Biochemist: The target is a DUF2384 domain-containing protein from a Nanoarchaeota archaeon.

Target sequence: MDKNYSLENVYTVAGESLSKVLDAYFHKDKEALVTWFYDSNNKALGKSPHDFCQEGHQYNLECILIDLITGNLGL

Starting nanobody, numbered sequentially along the chain: QVQLQESGGGLVQAGGSLRLSCATSTHISNFRLMAWFRQAPGKEREFVAVLWVRVDFTDYANSVKNRFTISRDNAKNTVYLQMNSLKPEDTAVYYCAASRRASFYITEEVFDNWGQGTQVTVSS

Folding the sequences together gives this model.
Amino acid sequence: MDKNYSLENVYTVAGESLSKVLDAYFHKDKEALVTWFYDSNNKALGKSPHDFCQEGHQYNLECILIDLITGNLGL
Amino acid sequence: QVQLQESGGGLVQAGGSLRLSCATSTHISNFRLMAWFRQAPGKEREFVAVLWVRVDFTDYANSVKNRFTISRDNAKNTVYLQMNSLKPEDTAVYYCAASRRASFYITEEVFDNWGQGTQVTVSS
Repeated sequence: MDKNYSLENVYTVAGESLSKVLDAYFHKDKEALVTWFYDSNNKALGKSPHDFCQEGHQYNLECILIDLITGNLGL
Repeated sequence: QVQLQESGGGLVQAGGSLRLSCATSTHISNFRLMAWFRQAPGKEREFVAVLWVRVDFTDYANSVKNRFTISRDNAKNTVYLQMNSLKPEDTAVYYCAASRRASFYITEEVFDNWGQGTQVTVSS
């Protein structure tokens, strides 16, 4: 069984609602999702999506991703 | 063609407060991100505060967290930076920036519209 511990931890940290949006945004590409979730690419903030969730901002991250999705669709 | 105009800078004593304004030539809802950056003499421009416009969520650089607040007035097409408990280290030119693109990562490259800046000087 290919147990992706990092993916399982992503869903645990993100919670159910955000996890559904993550799956939709990444089209269930598990490797891309895990890579993105732990990537601290914002030099000024120094935060990964994981850190954002650890600060209790899962709902805000969910809304940011929905904004990205709707922007890509012209909504 | 979008114009951003900062105002409200000046000289203030340490511990004091100042509110910066950024007037835009278009509705704030036309942007996905609004932000403040600053540049002190001899330093690179650094992130201060961001507003995810459609989310109505804000975040801050660690150095200003709990002292600065970004906010907006949609009717006036204006974004604000309320700066409290000012320190000499806050001395810089403050820039307003805006983007029509949504992003989770907040880097200078995300922003396609910039103001000319307003000087804030905090004396000790």

Structural biologist: Every structure and outcome here is a computed prediction, with no laboratory measurement behind it.

Biochemist: Is the Tyr105Met candidate predicted to retain, exceed or fall short of the starting nanobody's binding?

Structural biologist: It falls far short. Tyr105, in CDR3, rests against the target's Trp36, Asn41 and Asn42, whereas with methionine the model finds no reliable way to dock the nanobody. A flexible chain is probably a poor substitute for a flat ring beside the target's tryptophan.

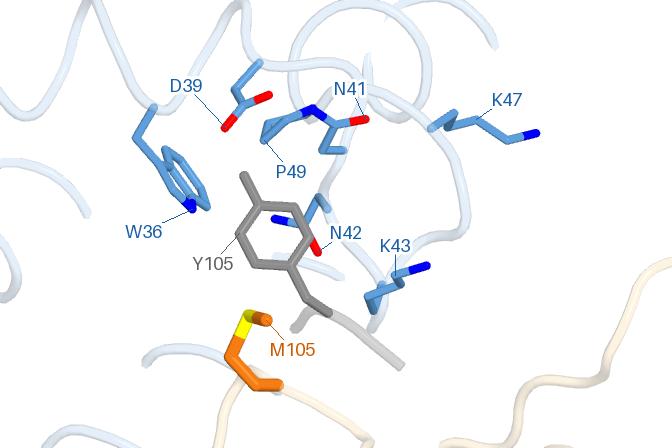
Tyr105Met near target Trp36, Asn41 and Asn42, with the old side chain gray, the new one orange and target residues blue. In every panel, a dashed line is a polar contact in that particular model; the text counts only contacts that most of the models share.

Biochemist: Is predicted binding worse or better with Leu33Ile?

Structural biologist: Worse. Neither side chain at this CDR1 position touches the target consistently, yet the binder's Val55 loses target Ile64, and its Tyr105 loses target Asn42. Moving the branch closer to the backbone may disturb how the binding loops are supported.

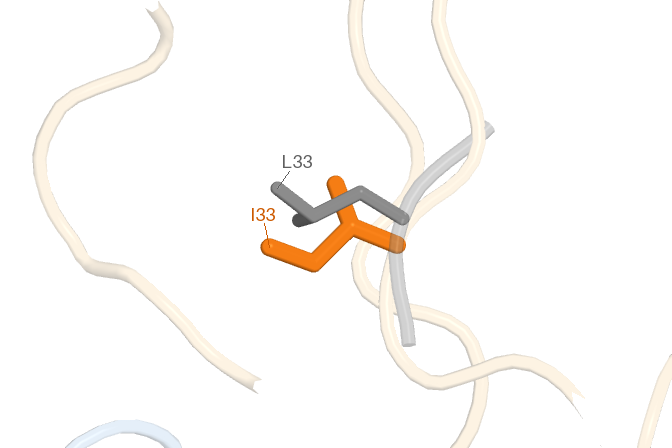
Leu33Ile, with no target residue close enough to be drawn.

Biochemist: Is Tyr105Val a neutral mutation as far as modelled binding goes?

Structural biologist: No, it's highly detrimental, and no dependable complex emerges. Valine is presumably too short to cover the target's Trp36, Asn41 and Asn42 as tyrosine does. Like methionine, it is hydrophobic, and that alone seems insufficient here.

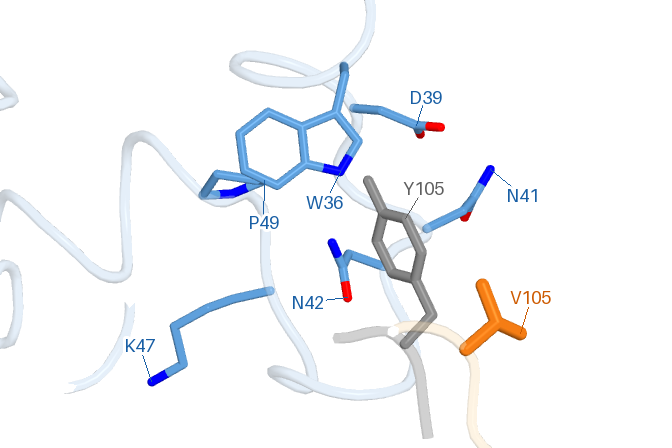
Tyr105Val beside target Trp36, Asp39, Asn41 and Asn42.

Biochemist: Consider Phe104Trp. Does it raise, lower or preserve predicted binding?

Structural biologist: It raises it, and this candidate becomes the parent. Phe104, in CDR3, sits against the target's Trp36, Pro49, Phe52 and Leu61. Tryptophan keeps those partners, reaches target Leu45 and Asn42 as well, and adds a backbone hydrogen bond with Asn42. The larger ring system probably fills this hydrophobic hollow more completely.

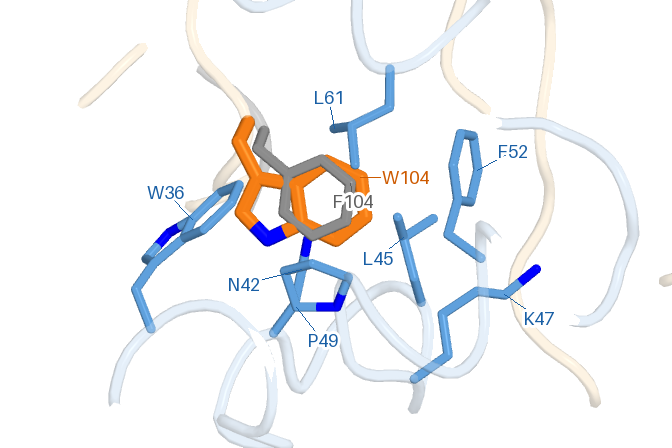
Phe104Trp among target Trp36, Asn42, Leu45, Pro49, Phe52 and Leu61.

Biochemist: In the computational model, does Trp52Ile tighten or loosen the complex?

Structural biologist: It loosens it greatly. The binder's Trp52, in CDR2, leans on Ile64 in a target helix, and with isoleucine the nanobody has no convincing placement. A smaller aliphatic side chain may leave a gap where the broad indole ring lay.

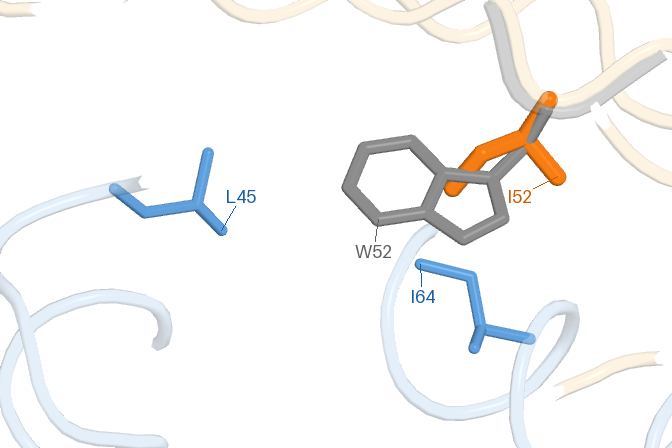
Trp52Ile laid onto the parent's pose, near target Leu45 and Ile64.

Biochemist: Might the Tyr105Leu candidate be expected to bind more poorly?

Structural biologist: Yes, much poorer binding is expected, with no trustworthy arrangement of the chains. In the current parent, Tyr105 hydrogen-bonds to the target's Trp36 and Asp39, besides lying against Trp36, Asn41 and Asn42. Leucine offers bulk but has neither a ring nor a polar tip, and both may matter.

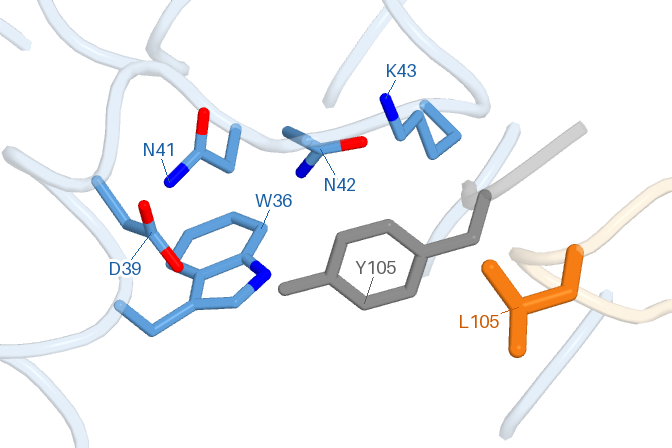
Tyr105Leu beside target Trp36, Asp39, Asn41 and Asn42.

Biochemist: Does Tyr105His match, exceed or fall short of the parent's predicted binding?

Structural biologist: It falls well short, and the docking becomes uncertain. Histidine is aromatic and can form hydrogen bonds, but it is shorter than tyrosine. The likely requirement is therefore geometric: a ring against target Trp36, with a polar group far enough out to reach target Asp39.

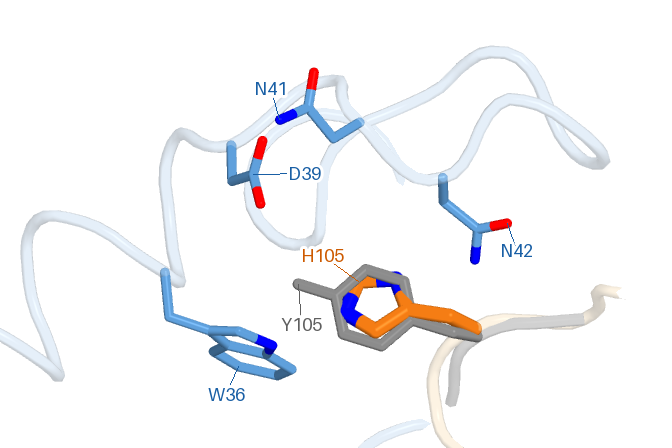
Tyr105His laid onto the parent's pose, near target Trp36, Asp39, Asn41 and Asn42.

Biochemist: With Val55Asp, is modelled binding worse or better?

Structural biologist: Far worse. Val55, in CDR2, nestles against Asn60, Cys63 and Ile64 on the target's helix, while the aspartate candidate finds no credible binding mode. Burying a carboxylate on this largely nonpolar patch would cost it its surrounding water, and the target's nearby Asp67 may repel it too.

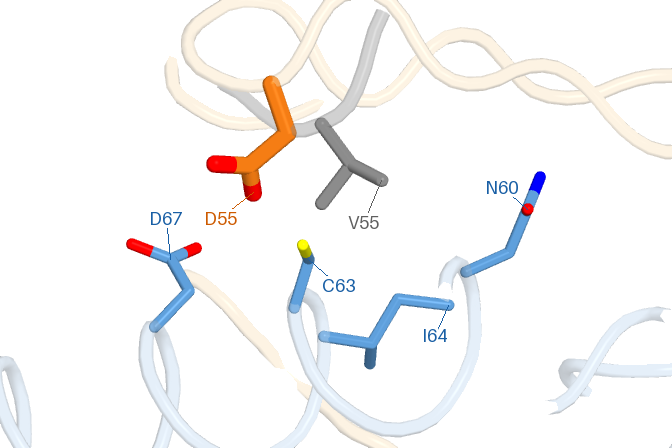
Val55Asp facing target Asn60, Cys63, Ile64 and Asp67.

Biochemist: Is Arg32Leu predicted to be neutral for binding?

Structural biologist: No, it's severely detrimental. Arg32, in CDR1, lies against the target's Asp67, forms a salt bridge with it and hydrogen-bonds to its backbone. Leucine can supply neither polar interaction, which plausibly explains why the model cannot settle on a complex.

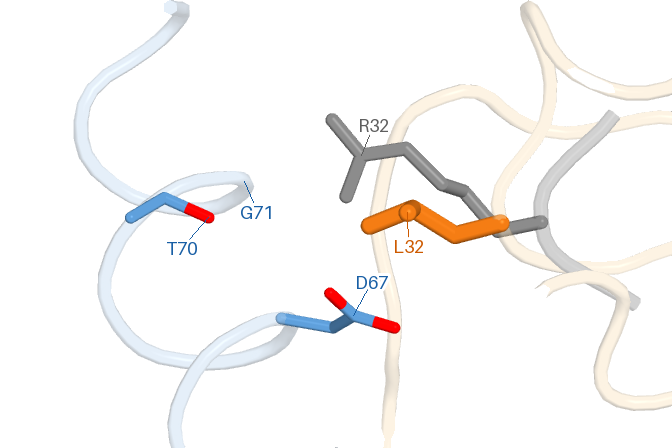
Arg32Leu near target Asp67, Thr70 and Gly71.

Biochemist: Take Trp52Val. Does expected binding rise, fall or hold?

Structural biologist: It falls steeply. The binder's tryptophan meets target Ile64, but valine leaves the nanobody's position unresolved, just as isoleucine does. Together they suggest that small branched side chains lack the reach or surface needed here.

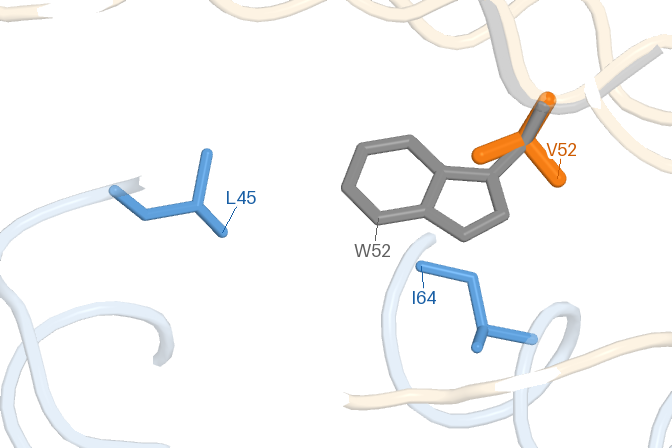
Trp52Val laid onto the parent's pose, near target Leu45 and Ile64.

Biochemist: Does Ala102Pro tighten or loosen the modelled complex?

Structural biologist: It tightens it, so the new parent carries both Phe104Trp and Ala102Pro. Alanine at this CDR3 position touches the target's Asp67 and Leu68, and proline extends that to Gly71. The binder's Arg54 gains a hydrogen bond to the backbone of target Leu75, although its Arg32 and Trp104 give up packing on target Asp67 and Asn42, respectively. Proline probably adds a compact surface against the helix and may also stiffen the loop.

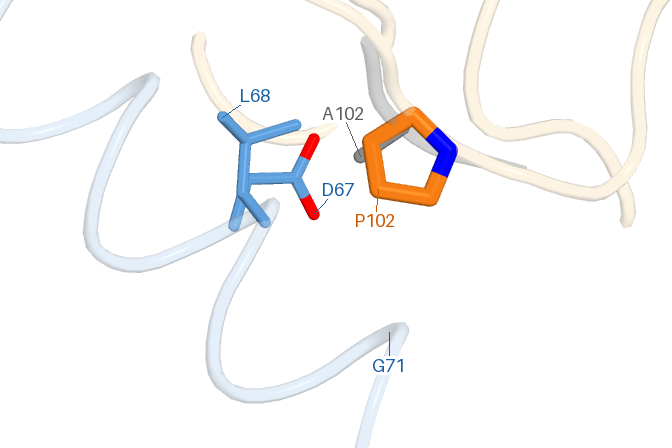
Ala102Pro against target Asp67, Leu68 and Gly71.

Biochemist: Would the Arg100Pro candidate be expected to bind more poorly?

Structural biologist: No, binding should be similar, and the parent stays. Neither arginine nor proline at this CDR3 position makes lasting contact with the target. The loop appears to tolerate the ring here without gaining anything from it.

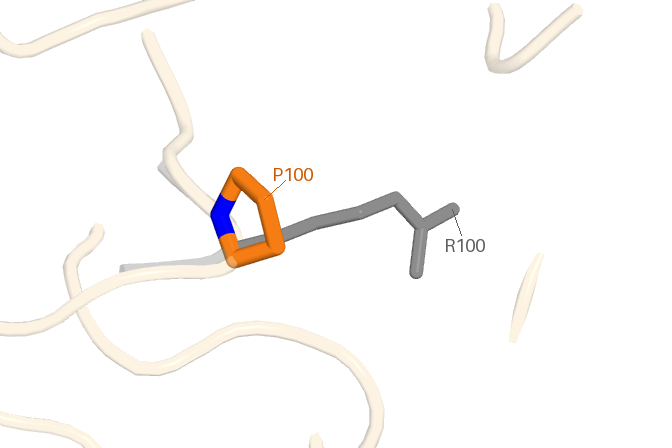
Arg100Pro, with no target residue near enough to be shown.

Biochemist: Is Phe57Ile predicted to retain, exceed or fall short of the parent's binding?

Structural biologist: It roughly retains it, and is not carried forward. The binder's Phe57, in CDR2, contacts the target's Phe52, His57 and Asn60. Isoleucine keeps Asn60 but trades the aromatic partners for Cys63 and Ile64, while the binder's Val55 shifts from target Ile64 to Asp67. One set of contacts seems to compensate for the other.

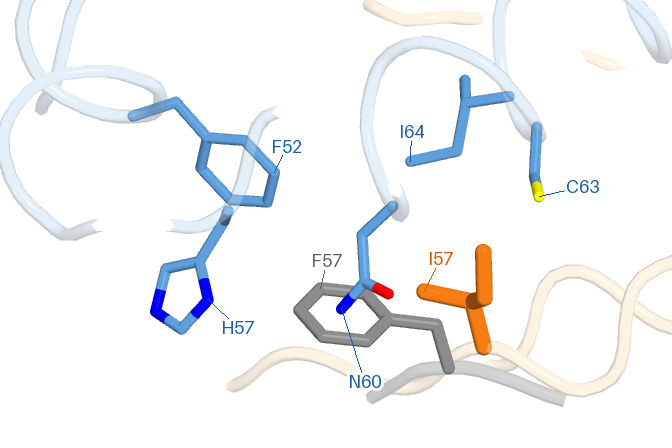
Phe57Ile near target Phe52, His57, Asn60, Cys63 and Ile64.

Biochemist: Is computed binding worse or better with Pro102Tyr?

Structural biologist: Much worse. Proline fits against the target's Asp67, Leu68 and Gly71, but tyrosine yields no well-defined complex. Since alanine and proline are both accommodated, the space beside this helix is probably too shallow for a large aromatic ring.

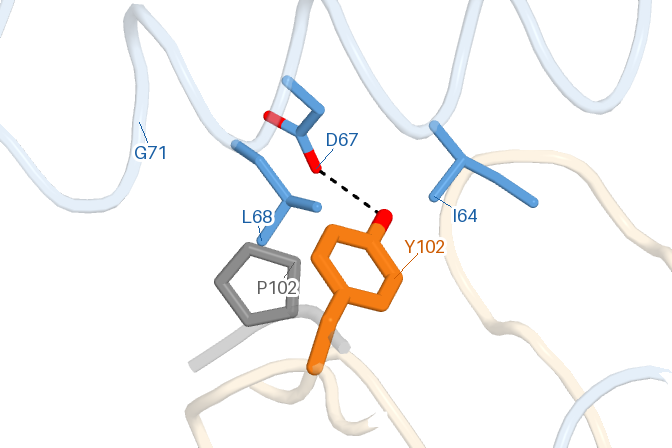
Pro102Tyr beside target Ile64, Asp67, Leu68 and Gly71.

Biochemist: Does the model treat Trp52Tyr as neutral for binding?

Structural biologist: No, it's detrimental. In this parent, the binder's Trp52 spans the target's Leu45 and Ile64. Tyrosine holds only Ile64, and the binder's Phe57 also loses target His57. A single ring preserves a docked complex, but it seems too small to bridge both hydrophobic residues.

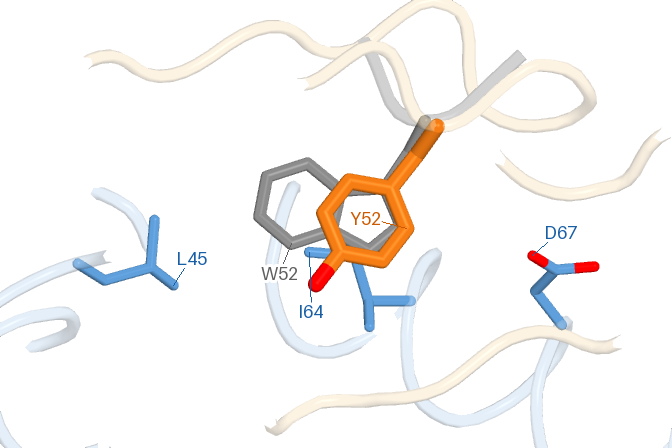
Trp52Tyr near target Leu45, Ile64 and Asp67.

Biochemist: Consider Ser103Leu. Does it raise, lower or preserve modelled binding?

Structural biologist: It lowers it sharply. Serine and leucine at this CDR3 position both just graze target Leu68, so the contacts don't explain the drop. One possibility is that the extra bulk disturbs the loop between the binder's Pro102 and Trp104.

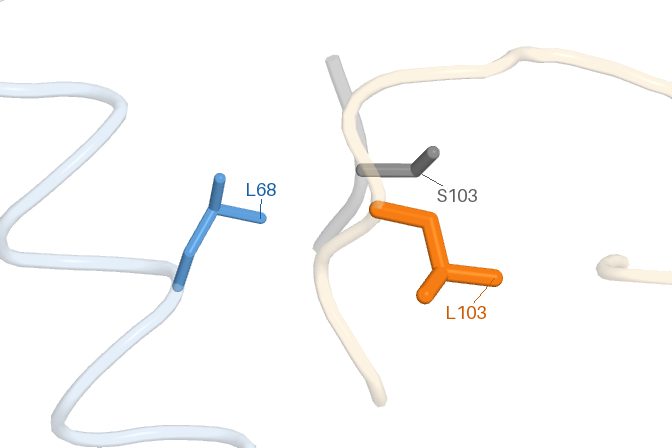
Ser103Leu next to target Leu68.

Biochemist: In the model, does Trp52Phe make the complex tighter or looser?

Structural biologist: Looser. Like tyrosine, phenylalanine keeps the target's Ile64 and loses its Leu45. That argues against tyrosine's hydroxyl being the main problem and points to ring size. Tryptophan fares best here, the single rings worse, and isoleucine and valine far worse.

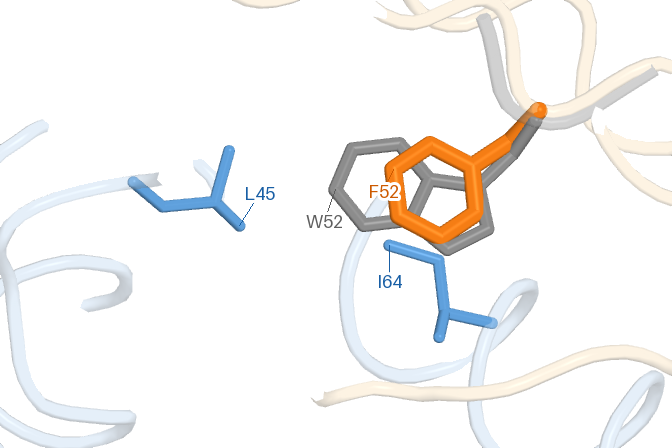
Trp52Phe near target Leu45 and Ile64.

Biochemist: Might Arg32Asn be expected to weaken binding?

Structural biologist: Yes, poorer binding is expected. Asparagine only brushes target Asp67, without arginine's salt bridge or hydrogen bond to the backbone. The binder's Arg54 also loses its hydrogen bond to target Leu75, and its Pro102 loses target Gly71. New contacts, from binder Val55 to target Asn60 and from binder Trp104 to target Asn42, apparently don't compensate. A polar residue seems more tolerable than leucine beside this aspartate, but arginine's length and charge appear to suit it best.

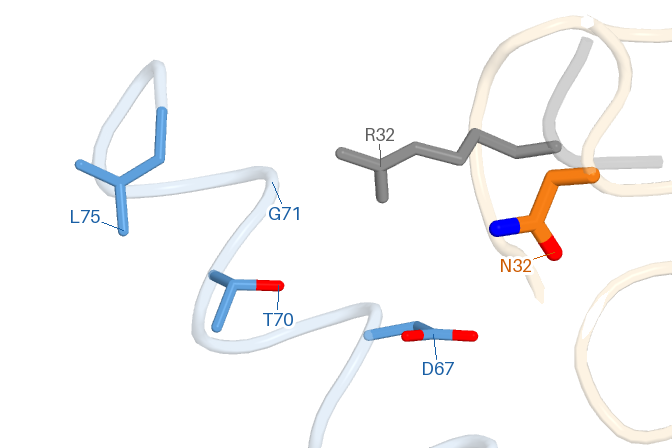
Arg32Asn near target Asp67, Thr70, Gly71 and Leu75.

Biochemist: Which design comes out best overall?

Structural biologist: The one carrying Phe104Trp and Ala102Pro. It is predicted to bind better than the starting nanobody, with moderate confidence in the modelled interface.

Its sequence is: QVQLQESGGGLVQAGGSLRLSCATSTHISNFRLMAWFRQAPGKEREFVAVLWVRVDFTDYANSVKNRFTISRDNAKNTVYLQMNSLKPEDTAVYYCAASRRPSWYITEEVFDNWGQGTQVTVSS

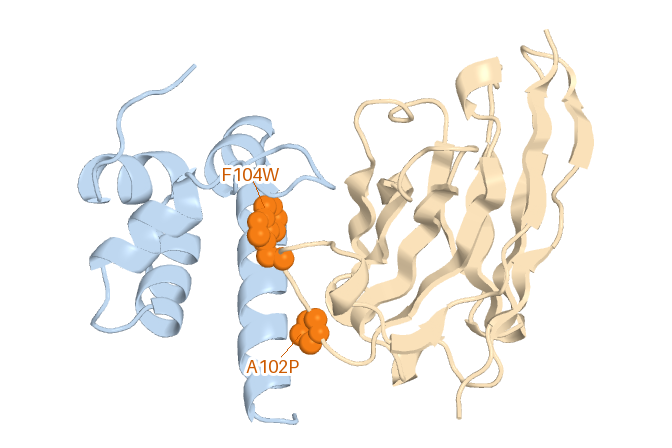
The whole final complex, with the target pale blue, the binder pale orange and the side chains that differ from the start as orange spheres.

Biochemist: What does this target want from a binder?

Structural biologist: The predictions favor large aromatics at three binder positions. Tryptophan at 104 fills the hollow formed by target Trp36, Leu45, Pro49, Phe52 and Leu61. Tyrosine at 105 lies on target Trp36 and hydrogen-bonds to Asp39, and tryptophan at 52 bridges target Leu45 and Ile64.

Along the target's helix, they favor compact nonpolar side chains, namely the binder's Val55 and Pro102, with its Arg32 pairing with target Asp67. Binder position 57 accepts phenylalanine or isoleucine, and position 100 arginine or proline. The binder's Phe47, Arg54, Asp59 and Ile106 also make contacts, including a salt bridge from Asp59 to target Lys47, but no candidate tests their importance.

The predictions argue against smaller side chains at binder positions 52 and 105, negative charge at 55, loss of the positive charge at 32, and bulk at 102 or 103. They also favor keeping the binder's Leu33, where even a conservative mutation away from the contact surface carries a cost.